# Fitting a minibinder to a YdhG-like domain

The target, a YdhG-like domain-containing protein from Rhodobacterales: MTEICDPKLAEAFAAFPAGPRAGLLKLRALILRSAAELPQAQPLQETLKWGQPAYLAPRGSTLRLGCPRQGGFALYVHCQSRLIPDYLEQFEGLDRIEGTRAILFRSADEIDPIRHGWLIRRALTYRVRR

The starting binder, 79 residues long: SRLRRLKRRFLRMIKEFLSPAEYAAVRRVVGGLNIKQLQAYAERVLERYKKRLGQGFISAMAAVMDEIDYVVANHPGDQ

Here is the predicted structure of the unmutated complex.
């Protein structure tokens, strides 16, 4: 378990409803684990962006965690990136999607470390040459 | 212009959450801002109201802020 040391970041996680918070912490763990496995994603910046926990690698696109207005929780990507379109080419029909910006979840059990880890790793290496 | 369109989107969203008096104050400030000033001001509005208005407001603000950040990064001189 990776401790949240920044008081503002800890406050942001504490402010989430308990059910969504469990799922968001599981997504956080997957993001941190994914970055640890990718030298090009290090060091990973964990901060707040627009009041939401945010994750940015040196050559990545920002990932954010939050609770959408309609309930549940979400993994947010930059809405003008190719991340969601590219993800859907690989994993069509498996998720609830909001436009080009979010994967939506009702519970932590919906998190698939392989499928959602794929999206996370592409975000963390978004601007790395391929 | 992209700036005018973003101001309208921001103000429409804010109107859903703020009282008429609060909205009027925000609208007065927004009218005179350039894109970088809008970005900074929107962050202050978020910080000021996030505790009272909660996660729905935070998510709505984040959606608008995502677009503002894009324009700042890619079209900084656009008015």
């Amino acid at each position: 378990m990776t401790e949240i040391c920044d008081p503002k970041l800890a406050e942001a996680f504490a402010a989430f409803p308990a059910g969504p918070r469990a799922g968001l912490l599981k997504l956080r763990a997957l993001i941190l684990r994914s970055a640890a496995e990718l030298p090009q994603a290090q060091p990973l910046q964990e901060t707040l962006k627009w009041g939401q926990p945010a994750y940015l690698a040196p050559r990545g696109s920002t990932l954010r965690l939050g609770c959408p207005r309609q309930g549940g929780f979400a993994l947010y990507v930059h809405c003008q990136s190719r991340l969601i379109p590219d993800y859907l080419e690989q994993f069509e029909g498996l998720d609830r999607i909001e436009g080009t910006r979010a994967i939506l979840f009702r519970s932590a059990d919906e998190i698939d470390p392989i499928r959602h880890g794929w999206l996370i790793r592409r975000a963390l290496t978004y601007r790395v040459r391929r | 212009s992209r700036l005018r369109r973003l101001k309208r989107r921001f103000l429409r969203m804010i109107k859903e959450f703020l009282s008429p008096a609060e909205y009027a104050a925000v609208r007065r400030v927004v009218g005179g801002l350039n894109i970088k000033q809008l970005q900074a001001y929107a962050e202050r509005v978020l910080e000021r109201y996030k505790k009272r208005l909660g996660q729905g407001f935070i998510s709505a603000m984040a959606a608008v802020m995502d677009e503002i950040d894009y324009v700042v990064a890619n079209h900084p001189g656009d008015q």

The binder initially meets the target mostly through helix 4. Several binder side chains gather around target W50, with one end of the helix reaching target F16 and C67 and the other target H78 and Q80. Helix 1 meets target R69.

However plausible, the structures and binding effects here are computed, not measured. Each trial alters the working design, the best so far, and is compared with it.

## Along helix 4

Problem 1. Binder I58 rests against target Q52. Does I58Y weaken or strengthen the association?

Solution. It is predicted to weaken it. No reliable pose emerges, so the reason is a guess: the ring may be too bulky here.

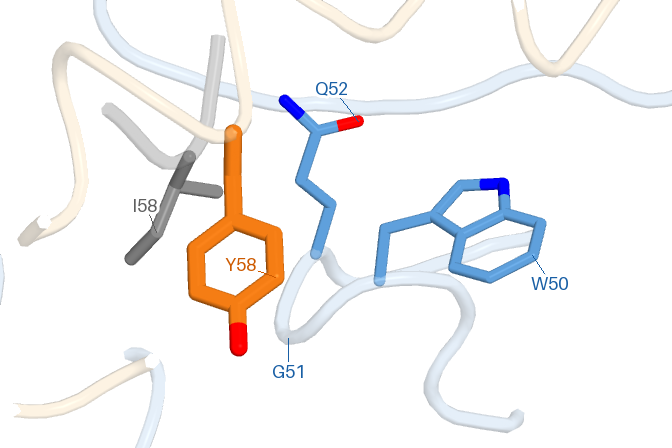
I58Y beside target W50, G51 and Q52, with the old side chain gray, the new one orange and target residues blue. Only one of the repeated predictions is pictured each time, with dashes for its possible hydrogen bonds; the text goes by what most predictions agree on, which may be fewer bonds.

Problem 2. Binder Y70 lies against target H78 and Q80. Would you keep Y70Q or drop it?

Solution. Either way; predicted binding hardly shifts, and Y70 stays. Glutamine touches only target Q80, suggesting that the ring's contact with H78 adds little.

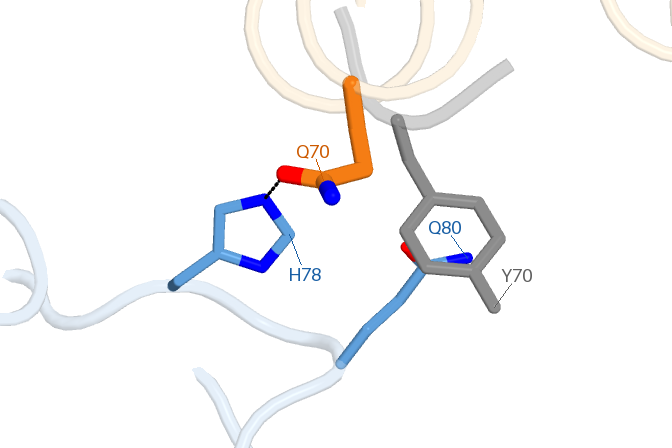
Y70Q beside target H78 and Q80.

Problem 3. Binder S59 hydrogen-bonds to the backbone of target C67. What does S59Y do to the strength of the complex?

Solution. Nothing notable is predicted, so S59 stays. Tyrosine hydrogen-bonds to target E98 and touches G66, C67, P68, A74, Y76 and R101, while binder A62 gains target Y76. These contacts may merely offset the lost backbone bond.

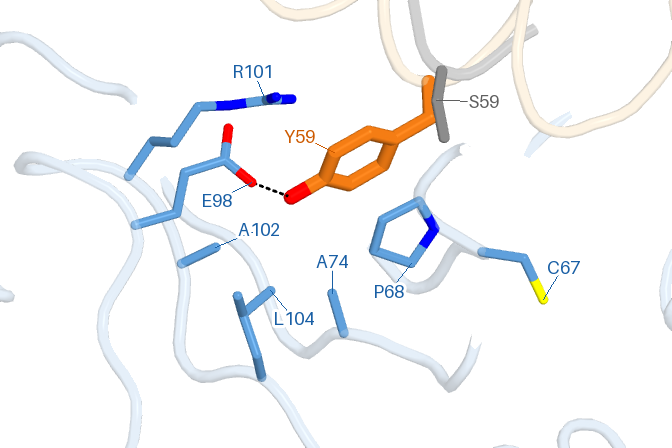
S59Y among target C67, P68, A74, E98 and R101.

Problem 4. Binder Q55 sits against target F16 and C67. Should Q55L go into affinity maturation?

Solution. No; it is expected to undermine binding. The binder's placement becomes uncertain. Glutamine's polar tip may matter despite its nonpolar neighbors.

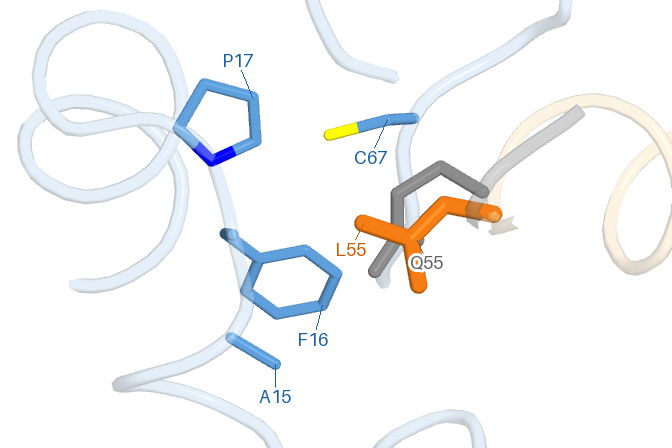
Q55L beside target A15, F16, P17 and C67.

Problem 5. Binder A62 touches target W50. Can you tell whether A62Q improves or worsens binding?

Solution. It worsens predicted binding and leaves no dependable pose. Alanine's small methyl group probably lets the helix approach more closely than glutamine allows.

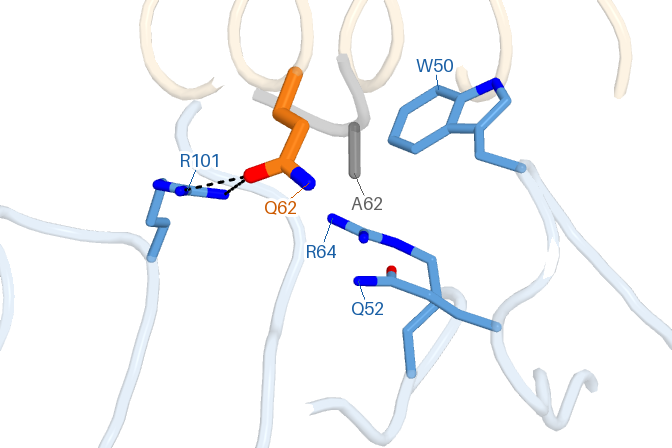
A62Q near target W50, Q52, R64 and R101.

## Helices 3 and 4

Problem 6. Binder Y49, in helix 3, makes no steady target contact. Does Y49L raise, lower or preserve binding?

Solution. It lowers modelled binding, and the pose is unresolved. Contacts do not explain this; perhaps tyrosine supports the binder's own fold.

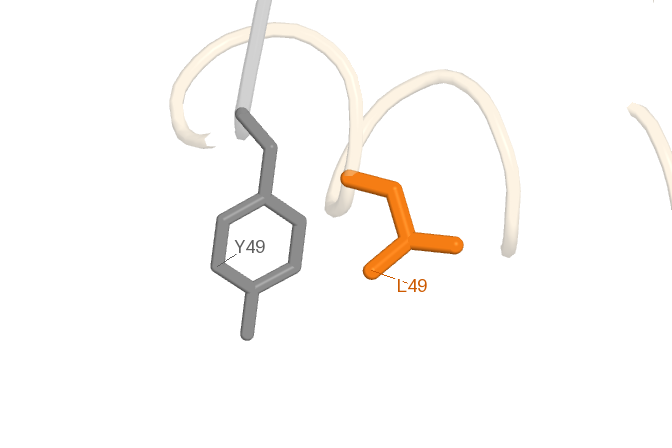
Y49L, with no target residue close enough to draw.

Problem 7. Binder D66, in helix 4, leans on target W50. Does D66N weaken or strengthen the association?

Solution. It does neither in the prediction, and D66 stays. The similarly shaped asparagine still meets W50, so that contact apparently needs no charge.

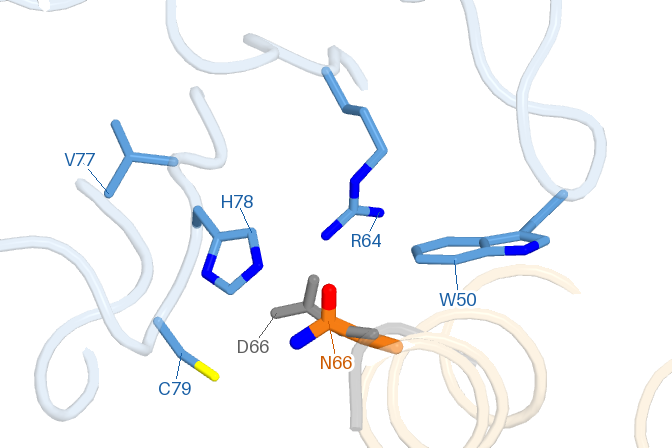
D66N among target W50, R64, H78 and C79.

## Around target R69

Problem 8. Binder F17, in helix 1, lies against target R69. Would you keep F17Y or drop it?

Solution. Either way; computed binding is about the same, and F17 stays. Tyrosine retains the contact, probably because either aromatic ring can lie along arginine.

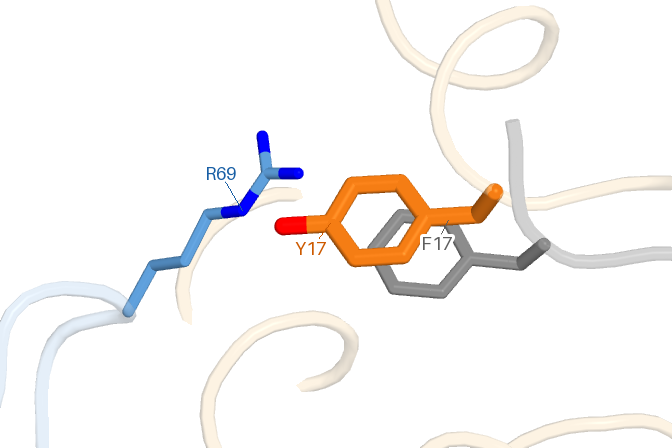
F17Y beside target R69.

Problem 9. Binder G56, in helix 4, just grazes target R69. What does G56L do to the strength of the complex?

Solution. It weakens the predicted complex, with no trustworthy pose. Glycine has no side chain, and there may be no room for leucine's.

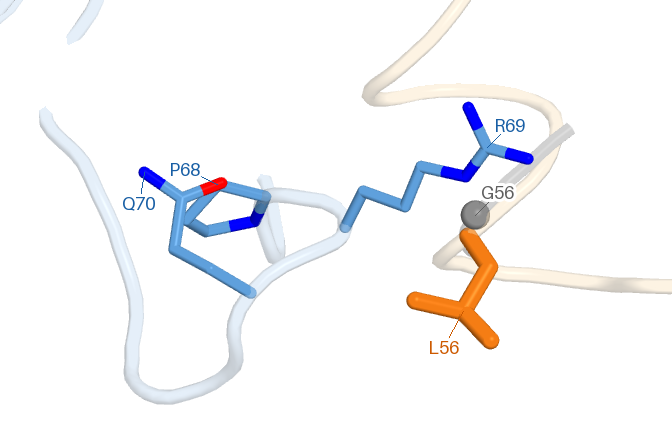
G56L laid onto the earlier design's pose, near target P68, R69 and Q70.

## Target Q52, R69 and W50

Problem 10. Return to binder I58, against target Q52. Should I58N go into affinity maturation?

Solution. No; predicted binding suffers, and the arrangement is uncertain. Since bulky tyrosine and polar asparagine both lose, the position seems to prefer a compact hydrophobic group.

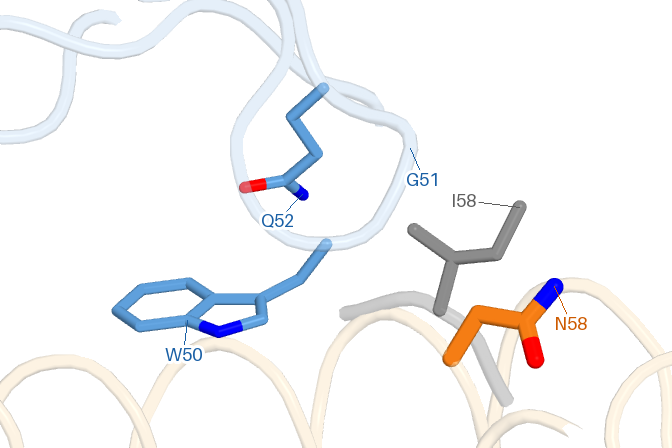
I58N beside target W50, G51 and Q52.

Problem 11. Binder E16, in helix 1, forms a salt bridge with target R69. Can you tell whether E16K improves or worsens binding?

Solution. Neither; the prediction looks neutral, and E16 stays. Lysine puts a positive charge near arginine's, yet costs little, perhaps because water screens these flexible side chains.

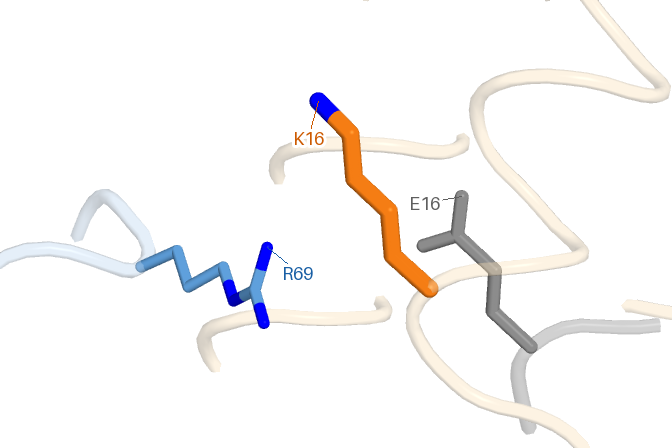
E16K beside target R69.

Problem 12. Binder L46, in helix 3, presses against target W50. Consider L46E. Does it raise, lower or preserve binding?

Solution. It lowers predicted binding, and no convincing pose remains. A carboxylate is probably a poor replacement for leucine's nonpolar surface against tryptophan.

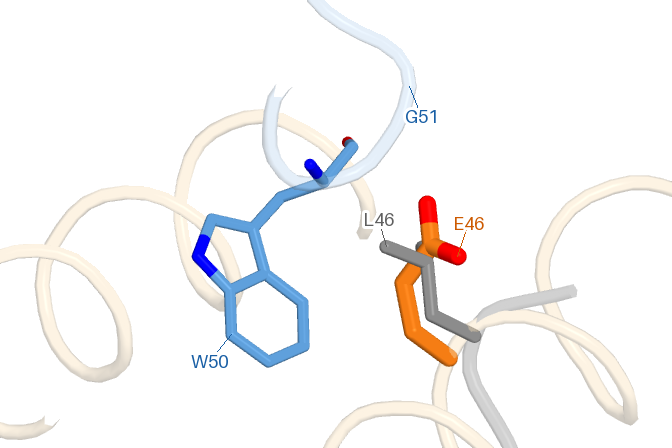
L46E beside target W50 and G51.

## Helix 4 near target R101 and Q80

Problem 13. The working design is still the starting binder, whose A63 only brushes target R101. Does A63N weaken or strengthen the association?

Solution. It strengthens the predicted association greatly and joins the working design. N63 rests against target R101 and makes a backbone hydrogen bond with it, while binder E67 gains a salt bridge to the same arginine. Together these probably form a new polar anchor.

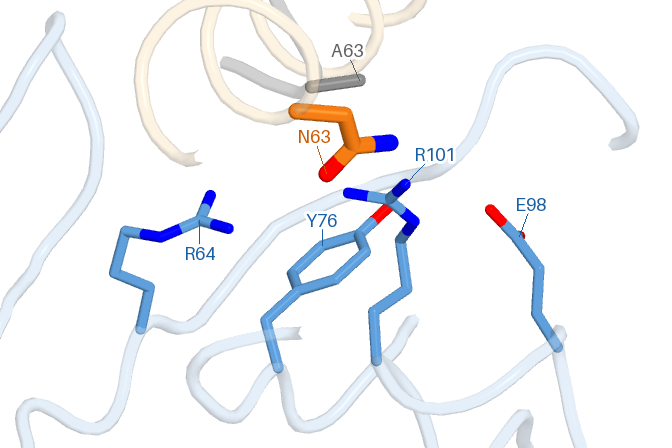
A63N among target R64, Y76, E98 and R101.

Problem 14. With N63 in place, binder Y70 still touches target H78 and Q80. Would you keep Y70S or drop it?

Solution. Keep it; predicted binding improves, making the working design A63N+Y70S. Serine retains target Q80. Binder N63 gains a hydrogen bond to target E98, and binder D66 one to the backbone of target C79. Binder I58 shifts from target Q52 to G51.

A smaller side chain may let the helix settle. The neutral Y70Q removed less bulk, but it also lacked N63.

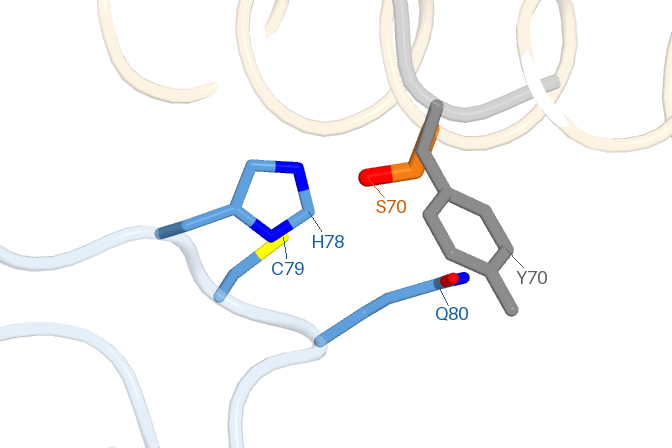
Y70S beside target H78, C79 and Q80.

## Target F16, W50 and C67

Problem 15. Binder Q55 still meets target F16 and C67. What does Q55F do to the strength of the complex?

Solution. It weakens the modelled complex severely. Phenylalanine adds target A15 and P17, and binder E67 reaches target C79. However, binder I58 loses target G51, and binder D66 loses a salt bridge to target R64 and its packing against C79. The ring may displace the helix, and, as with leucine, a hydrophobic replacement seems unsuitable.

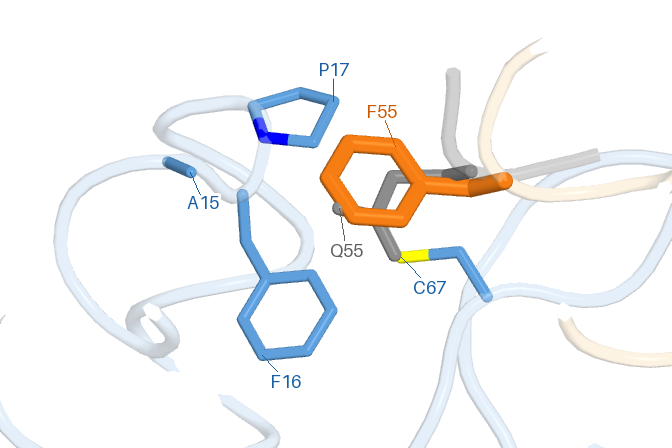
Q55F beside target A15, F16, P17 and C67.

Problem 16. Binder Q39, in helix 3, has no lasting target contact. Should Q39Y go into affinity maturation?

Solution. Yes; it is predicted to boost binding and enters the working design. Tyrosine lies against target W50 and hydrogen-bonds to it. Its ring and hydroxyl probably extend the cradle around that tryptophan.

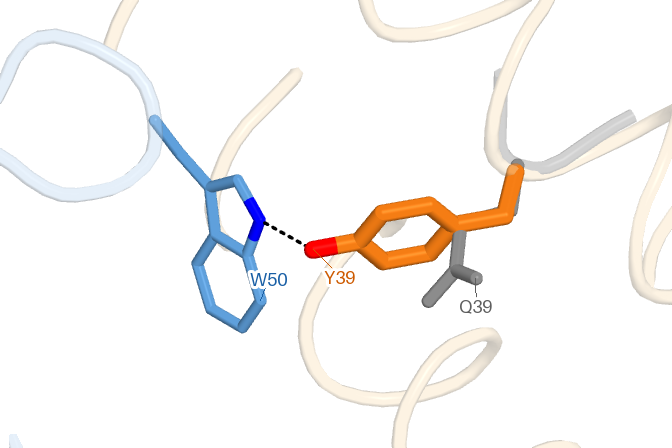
Q39Y beside target W50.

Problem 17. Binder S59 now hydrogen-bonds to target Q52 as well as the C67 backbone. Can you tell whether S59Y improves or worsens binding here?

Solution. It worsens predicted binding greatly, so S59 stays. Tyrosine again bonds to target E98 and touches G66, C67, P68, A74 and Y76, while binder N63 gains packing and a hydrogen bond with target Y76. This once neutral substitution may now cost more because serine also holds Q52, and tyrosine may compete with N63 for E98.

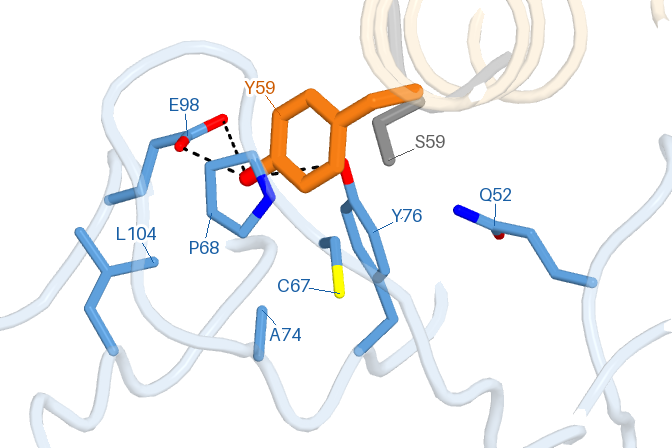
S59Y among target Q52, C67, P68, Y76 and E98.

## What this target wants

The best design is Q39Y+A63N+Y70S, predicted with a confident interface to bind far better than the start.

Its sequence: SRLRRLKRRFLRMIKEFLSPAEYAAVRRVVGGLNIKQLYAYAERVLERYKKRLGQGFISAMANVMDEIDSVVANHPGDQ

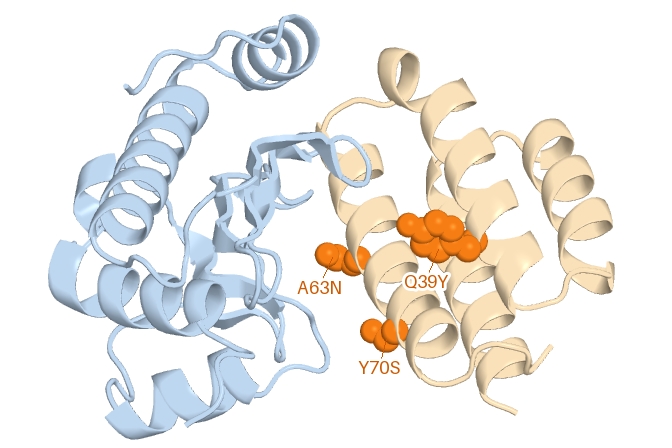
The final complex, with the target pale blue, the binder pale orange and the Q39Y+A63N+Y70S side chains as orange spheres.

The predictions favor surrounding target W50 with an aromatic Y39, a hydrophobic L46 and a small A62, alongside binder M65, D66 and D69. They also favor short polar side chains on helix 4: binder S59 for target Q52 and C67, binder N63 for target E98 and R101, and binder S70 beside target Q80. Acidic binder D66, E67 and D69 pair with target R64, R101 and K49 respectively, though no trial isolates those bridges. The contacts with target R69 look more forgiving.

The predictions argue against hydrophobic replacements for binder Q55, added bulk at G56 or A62, a ring or amide at I58, negative charge at L46, and leucine at Y49. They also disfavor tyrosine at binder position 59 once the surrounding hydrogen bonds have formed, even though it touches more of the target.